Sequence changes in a nanobody designed against a heme-binding protein

The target is a heme-binding protein from Alphaproteobacteria.

Target sequence: MIVTLTSISTKAARDMIASAIEEAEALKLFIAVVVTDPHGHVLASVRMDGVSPTVLSFAEDKAYTSSNMKRSTEAFAERMASSESLKMGLSTRPRLLVWGGGLPIFYEGKLVGGLGISGAKDHEDIAIGKKILAHYGFTWEI

Starting nanobody, numbered sequentially rather than by an antibody scheme: QVQLQESGGGLVQPGGSLRLSCAASGTSVRSRAMGWYRQAPGKERELVASIFRSGRAYYAESVEGRFTISRDNVKNTLYLQMNSLKPEDTAMYYCRDFDSDSWGQGTQVTVSS

A model of the two together, with the target as the first chain:
């Protein structure tokens, strides 16, 4: 017995990264962008000149968190805050990141990846991410 | 305040063509990320075509090769040229500006003999 998993393609990941960088440049923002498969494994990443490696690691963990939790990192933060046991327990987990800028990638109701953007303000990271997902026919919620 | 007004919908026979227009006000369409969506009765609204800041276009697989998205910066209008129309293209078509997350009111396209 086997299962079939659906993932965003390498081509889509590269195109999304290119479009995210175009957007950041037009806005005079400096970001790192990571696209993962539905399990949180990196398919493509970019770090703009002058952006620290730490910021890239944040983008990677945002993509990881959103793909694995099937919700934005902002929404995940709200869930963590809703229960003292979740807040205490989940805050000790490595790689789980609760700052805005992580979005799950859904296609026709299926999780197909994760998108992480870091380096600007949270609302700017989120806005770039949503615009990119919309352009390529993805959503960040079912 | 961005406002979008669609036009150009109508009744057309299978295999026919229509050109949808989305007139923008409150912004220029130049270098904006915009798209066309459609919603058939009982279905979810779906992206049909989009154009990004650079002018690069994306098309849903169901319409690729038949539909073309474009901007006219002089007329401040987004277009969707729809060729080789099929009954399954019957839907309300909406224009969206991704930057402001603004939507138009929609224009009906009906493909029927």
């Amino acid at each position: 017995m086997i299962v079939t998993l659906t993932s965003i393609s390498t081509k889509a990941a590269r195109d999304m990264i290119a479009s995210a960088i175009e957007e950041a440049e037009a806005l005079k923002l400096f970001i790192a962008v990571v696209v993962t498969d539905p399990h949180g494994h990196v398919l493509a990443s970019v770090r703009m000149d002058g952006v620290s490696p730490t910021v890239l690691s944040f983008a990677e963990d945002k993509a990881y968190t959103s793909s694995n939790m099937k919700r934005s990192t902002e929404a995940f933060a709200e869930r963590m805050a809703s229960s003292e046991s979740l807040k205490m327990g989940l805050s000790t987990r490595p790689r789980l990141l609760v700052w805005g800028g992580g979005l799950p990638i859904f296609y026709e109701g299926k999780l197909v990846g994760g998108l992480g953007i870091s380096g600007a303000k949270d609302h700017e990271d989120i806005a770039i991410g949503k615009k990119i997902l919309a352009h390529y026919g993805f959503t960040w919620e079912i | 305040q961005v406002q979008l007004q669609e036009s150009g919908g109508g009744l057309v026979q299978p295999g026919g063509s229509l050109r949808l227009s989305c007139a923008a006000s409150g912004t220029s369409v130049r270098s904006r990320a915009m798209g066309w969506y459609r919603q058939a009765p009982g279905k979810e609204r779906e992206l049909v075509a989009s154009i990004f800041r650079s002018g690069r276009a994306y098309y849903a697989e169901s319409v690729e090769g038949r539909f073309t998205i474009s901007r006219d910066n002089v007329k401040n209008t987004l277009y969707l040229q729809m060729n080789s129309l099929k009954p399954e293209d019957t839907a309300m078509y909406y224009c969206r500006d991704f930057d402001s997350d603004s939507w138009g009111q929609g224009t009906q396209v009906t493909v029927s003999s």

All structures and outcomes described here come from computational prediction, and none from an assay.

Round 1 combines S50T and F52L, and with both included the binder is predicted to fall far short of the starting design, its parent. In the parent, binder S50 hydrogen-bonds to target H135, including its backbone, while binder F52 lies against target S19, E23, K131, I132 and H135. The variant cannot be placed reliably on the target, and this round alone does not separate the two changes.

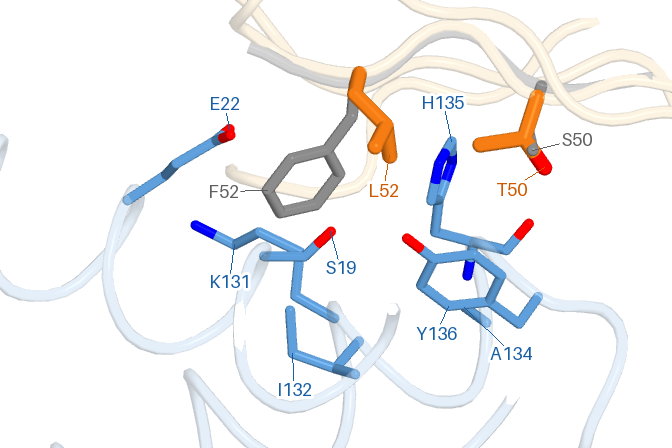
S50T and F52L are overlaid on the parent's pose near target S19, K131, I132 and H135, with old side chains gray, new ones orange and target residues blue. Here and below, any dashes link polar atoms that lie close in one sampled model; the text goes by what most predictions agree on, which may be fewer bonds.

In round 2, the binder carrying I51S and D99L shows about the same predicted affinity as the parent. Binder I51 only grazes target H135, and serine makes no lasting contact. Binder D99 forms a salt bridge with target K131, whereas the uncharged leucine rests on target E108 in a different binding pose. The rearrangement brings no advantage, and the parent stays.

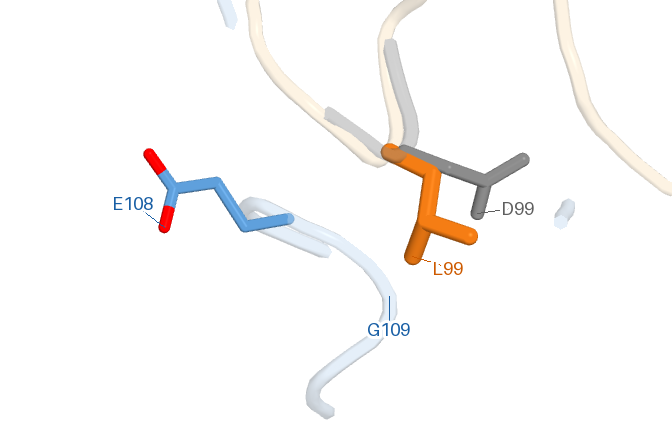
D99L is shown near target E108 and G109, with the parent overlaid on the new pose.

In round 3, the F52L variant shows far better predicted binding and becomes the parent. Leucine keeps the contacts with target E23, I132 and H135 and gives up those with S19 and K131. Binder R56 gains a hydrogen bond and packing with target S19. Binder R53 loses its salt bridge to target E23, but two like-charge pairings also disappear, binder R53 with target K131 and binder D99 with target E23. The smaller hydrophobic side chain probably lets CDR2 settle more comfortably against the target helices. The result also implicates S50T in the loss of round 1.

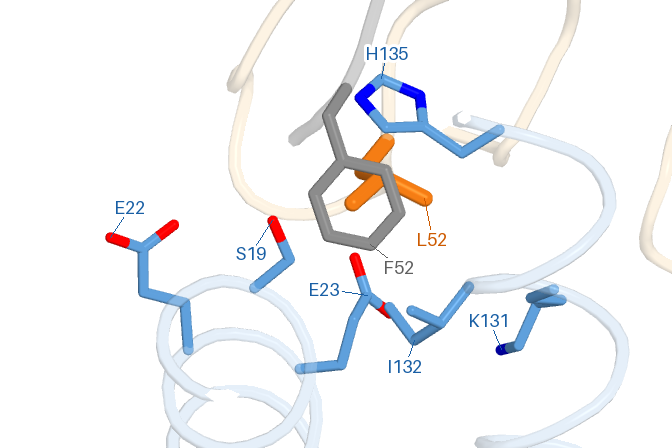
F52L is shown among target S19, E23, K131, I132 and H135.

With L52F and R53Q included in round 4, the binder is expected to underperform the parent by a wide margin. In the parent, binder L52 contacts target E23, I132 and H135, and binder R53 has a backbone hydrogen bond with target E23 and leans on target L27. No dependable pose emerges for the variant. Restoring phenylalanine undoes round 3 and could account for the loss, although glutamine may contribute.

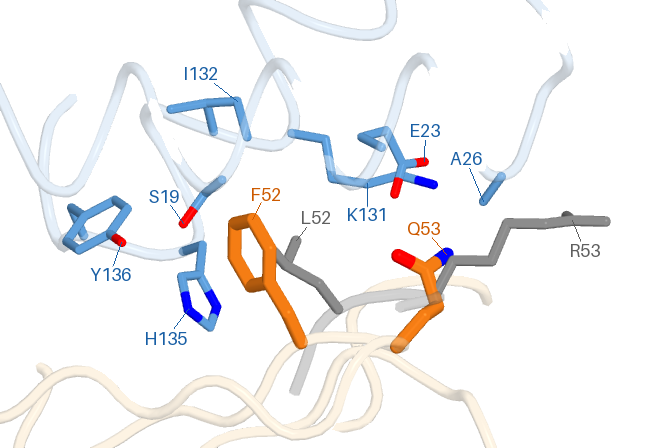
L52F and R53Q are shown near target E23, A26, I132 and H135.

In comparison to the parent, the round 5 binder carrying I51L shows essentially no change in predicted affinity. Either isomer just brushes target H135, so moving the side-chain branch probably matters little. Binder R56 stops packing against target S19, and the change is not kept.

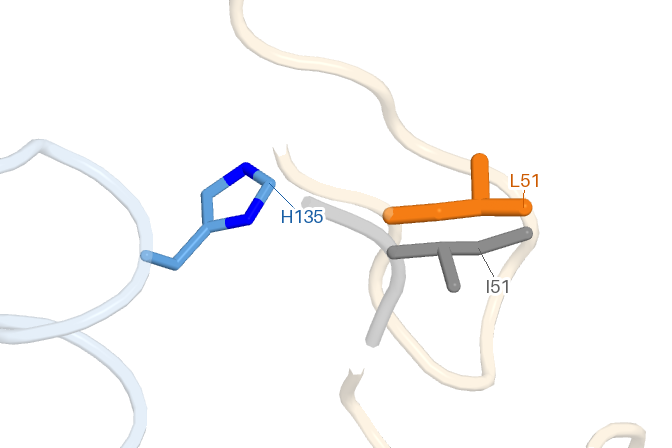
I51L is shown beside target H135.

The I51H variant of round 6 shows practically unchanged binding in the prediction and is also set aside. Histidine has the same marginal contact with target H135, and the same R56 packing is lost. Tolerance of a polar ring suggests that binder position 51 contributes little to the interface.

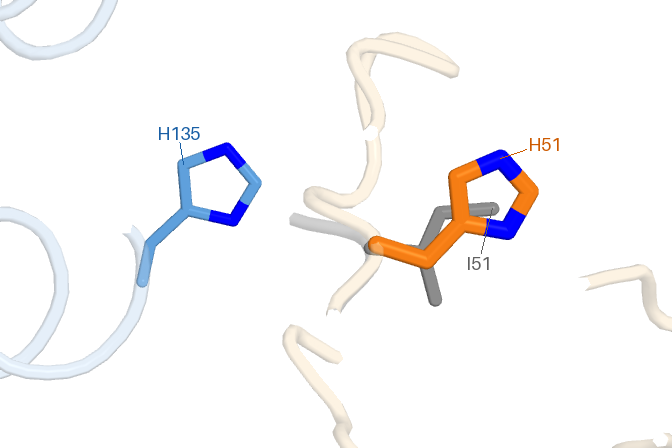
I51H is shown beside target H135.

When S50E is included in round 7, the binder is predicted to trail far behind the parent. Binder S50 sits against target H135 and hydrogen-bonds to it, while the glutamate variant finds no convincing placement. A longer, charged side chain probably cannot fit where the small hydroxyl does.

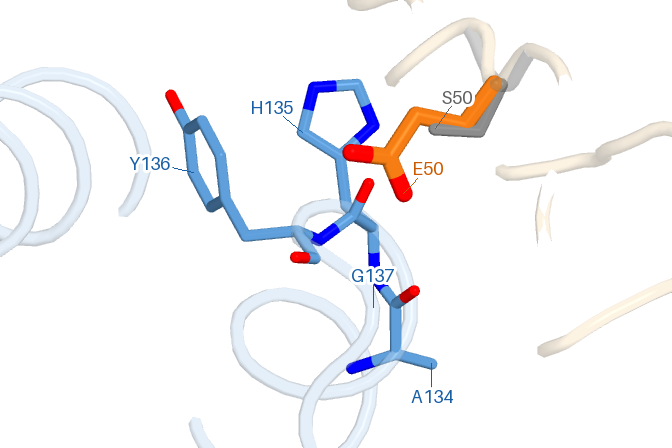
S50E is overlaid on the parent's pose near target A134, H135, Y136 and G137.

In round 8, the binder carrying R32N and A57T shows a gain in predicted affinity over the parent, and both changes are carried forward. Binder position 32, in CDR1, has no stable target contact before or after, and position 57, in CDR2, only skims target H135 in either form. Binder R56 loses its packing on target S19. These contacts do not explain the gain, and neither change can be credited alone.

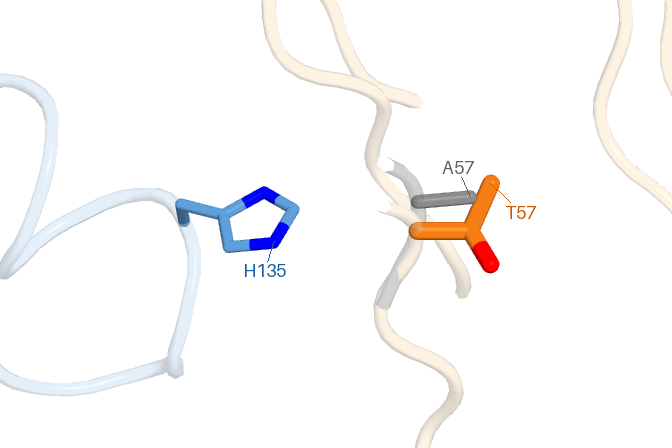
A57T is shown beside target H135.

In round 9, the variant with L52F and R56K shows far poorer predicted binding. Binder L52 contacts target I132 and H135, and phenylalanine again spreads onto S19, E23 and K131 as well, so a broader footprint need not mean a better fit. Binder R56 has a hydrogen bond to target S19 and a salt bridge to target E22. Lysine keeps the charge but makes neither interaction, perhaps because it lacks arginine's reach and multiple donors. Both changes may contribute.

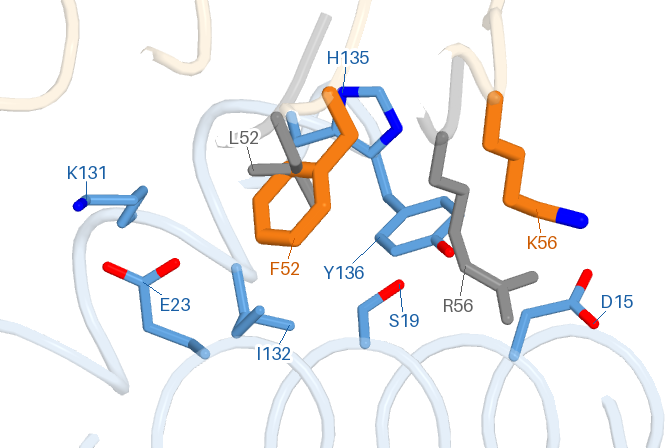
L52F and R56K are shown near target D15, S19, E23, I132 and H135.

With Y58L and F98L included in round 10, the binder is expected to underperform the parent. Binder position 58 still lies against target H135 and Y136, and position 98, in CDR3, against target A134 and H135. The unchanged partners leave the loss unexplained, although leucine may cover one of these patches less well than a flat ring.

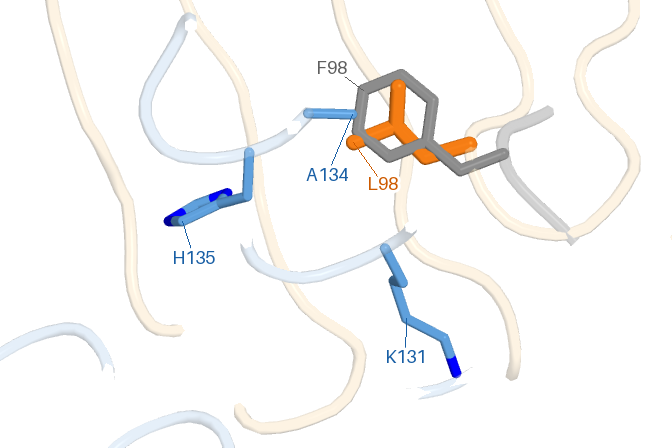
F98L is shown near target K131, A134 and H135.

Compared with the parent, the round 11 binder carrying R53A and Y58F shows no appreciable change in predicted affinity and is not kept. In this parent, binder R53 forms a salt bridge with target E23 and touches L27, but also lies near the positive target K131. Alanine has only a backbone hydrogen bond with E23, so lost attraction and lost repulsion may offset each other. Binder F58 keeps the tyrosine's contacts with target H135 and Y136, and binder R56 regains packing on target S19.

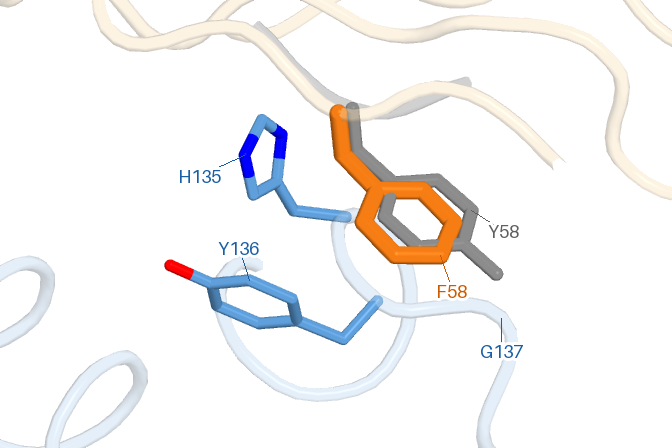
Y58F is shown near target H135, Y136 and G137.

In round 12, the variant with Y58F and F98L shows better predicted binding and becomes the parent. Binder F58 stays on target H135 and Y136, and binder L98 on target A134 and H135, while binder S50 loses its hydrogen bond to the H135 backbone. This variant differs from that of round 10 only at position 58, where phenylalanine is therefore favored over leucine, plausibly because a ring suits the two aromatic target residues. The contacts do not reveal why the pair improves on the parent, and neither change is tested alone.

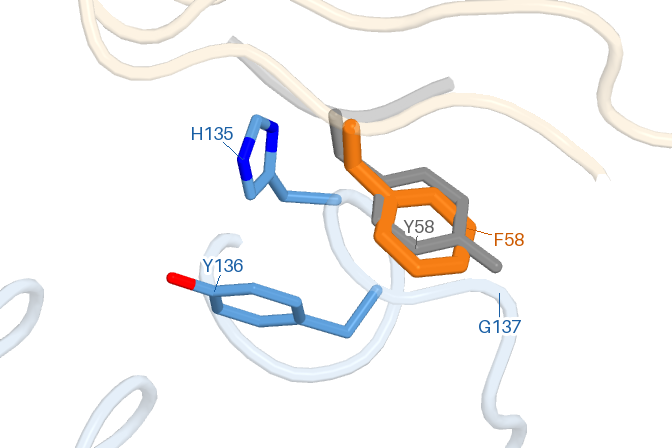
Y58F is shown with target H135, Y136 and G137.

With I51L included in round 13, the binder is predicted to track the parent closely. As in round 5, both side chains make only glancing contact with target H135, and isoleucine is retained.

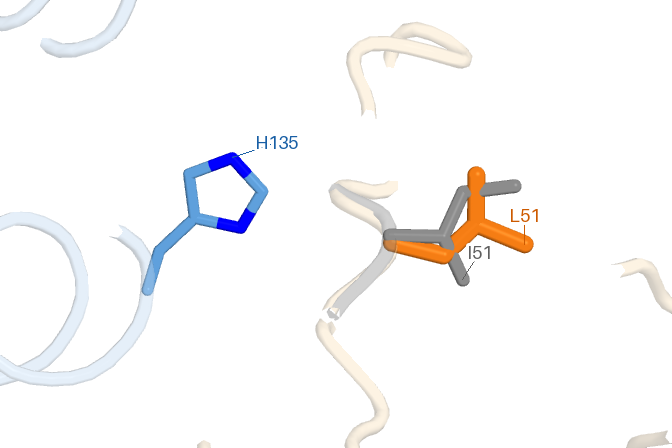
I51L is shown next to target H135.

In round 14, the binder carrying S50Y shows a large loss of predicted affinity relative to the parent. Binder S50 still touches and hydrogen-bonds to target H135, whereas the variant has no reliable pose. Tyrosine also offers a hydroxyl, but on a ring that is probably too bulky for this site.

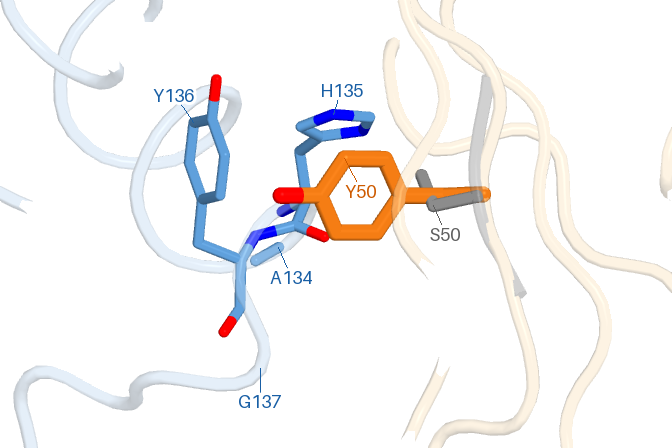
S50Y is overlaid on the parent's pose near target A134, H135, Y136 and G137.

In round 15, the variant with S50L and D99Y shows far poorer predicted binding. The hydrogen bond from binder S50 to target H135 and the salt bridge from binder D99 to target K131 both disappear. The binder adopts another pose, with L50 on target W140 and Y99 on target E108 and G109. Earlier rounds cast suspicion on the loss of serine, but the two effects are not separated.

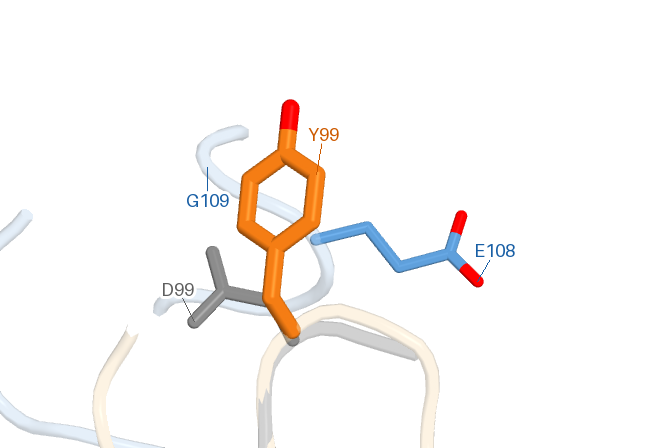
D99Y is shown near target E108 and G109, with the parent overlaid on the new pose.

The best design overall is that of round 12, which carries R32N, F52L, A57T, Y58F and F98L. It is predicted to bind far better than the starting design, with a confidently modelled interface.

Final sequence: QVQLQESGGGLVQPGGSLRLSCAASGTSVRSNAMGWYRQAPGKERELVASILRSGRTFYAESVEGRFTISRDNVKNTLYLQMNSLKPEDTAMYYCRDLDSDSWGQGTQVTVSS

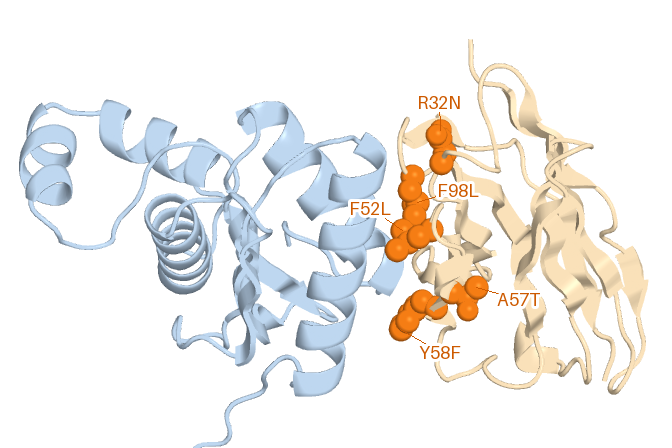
The final complex is shown with the target pale blue, the binder pale orange and the side chains that differ from the start as orange spheres.

The predictions favor a binder that surrounds target H135 with closely fitting side chains: a small, hydrogen-bonding serine at position 50, leucine rather than phenylalanine at 52, and an aromatic ring rather than leucine at 58. Binder L98 completes this patch when paired with F58. Around it, the favored design has salt bridges from binder R56 to target E22 and from binder D99 to target K131, plus a hydrogen bond from binder S54 to target E22, although none is tested in isolation. Binder N32 and T57 are favored as a pair for unclear reasons, position 51 tolerates varied side chains, and R53 appears dispensable, at least alongside Y58F. The predictions argue most strongly against phenylalanine at binder position 52 and against enlarging S50, since every variant with threonine, glutamate, tyrosine or leucine there fares far worse than its parent.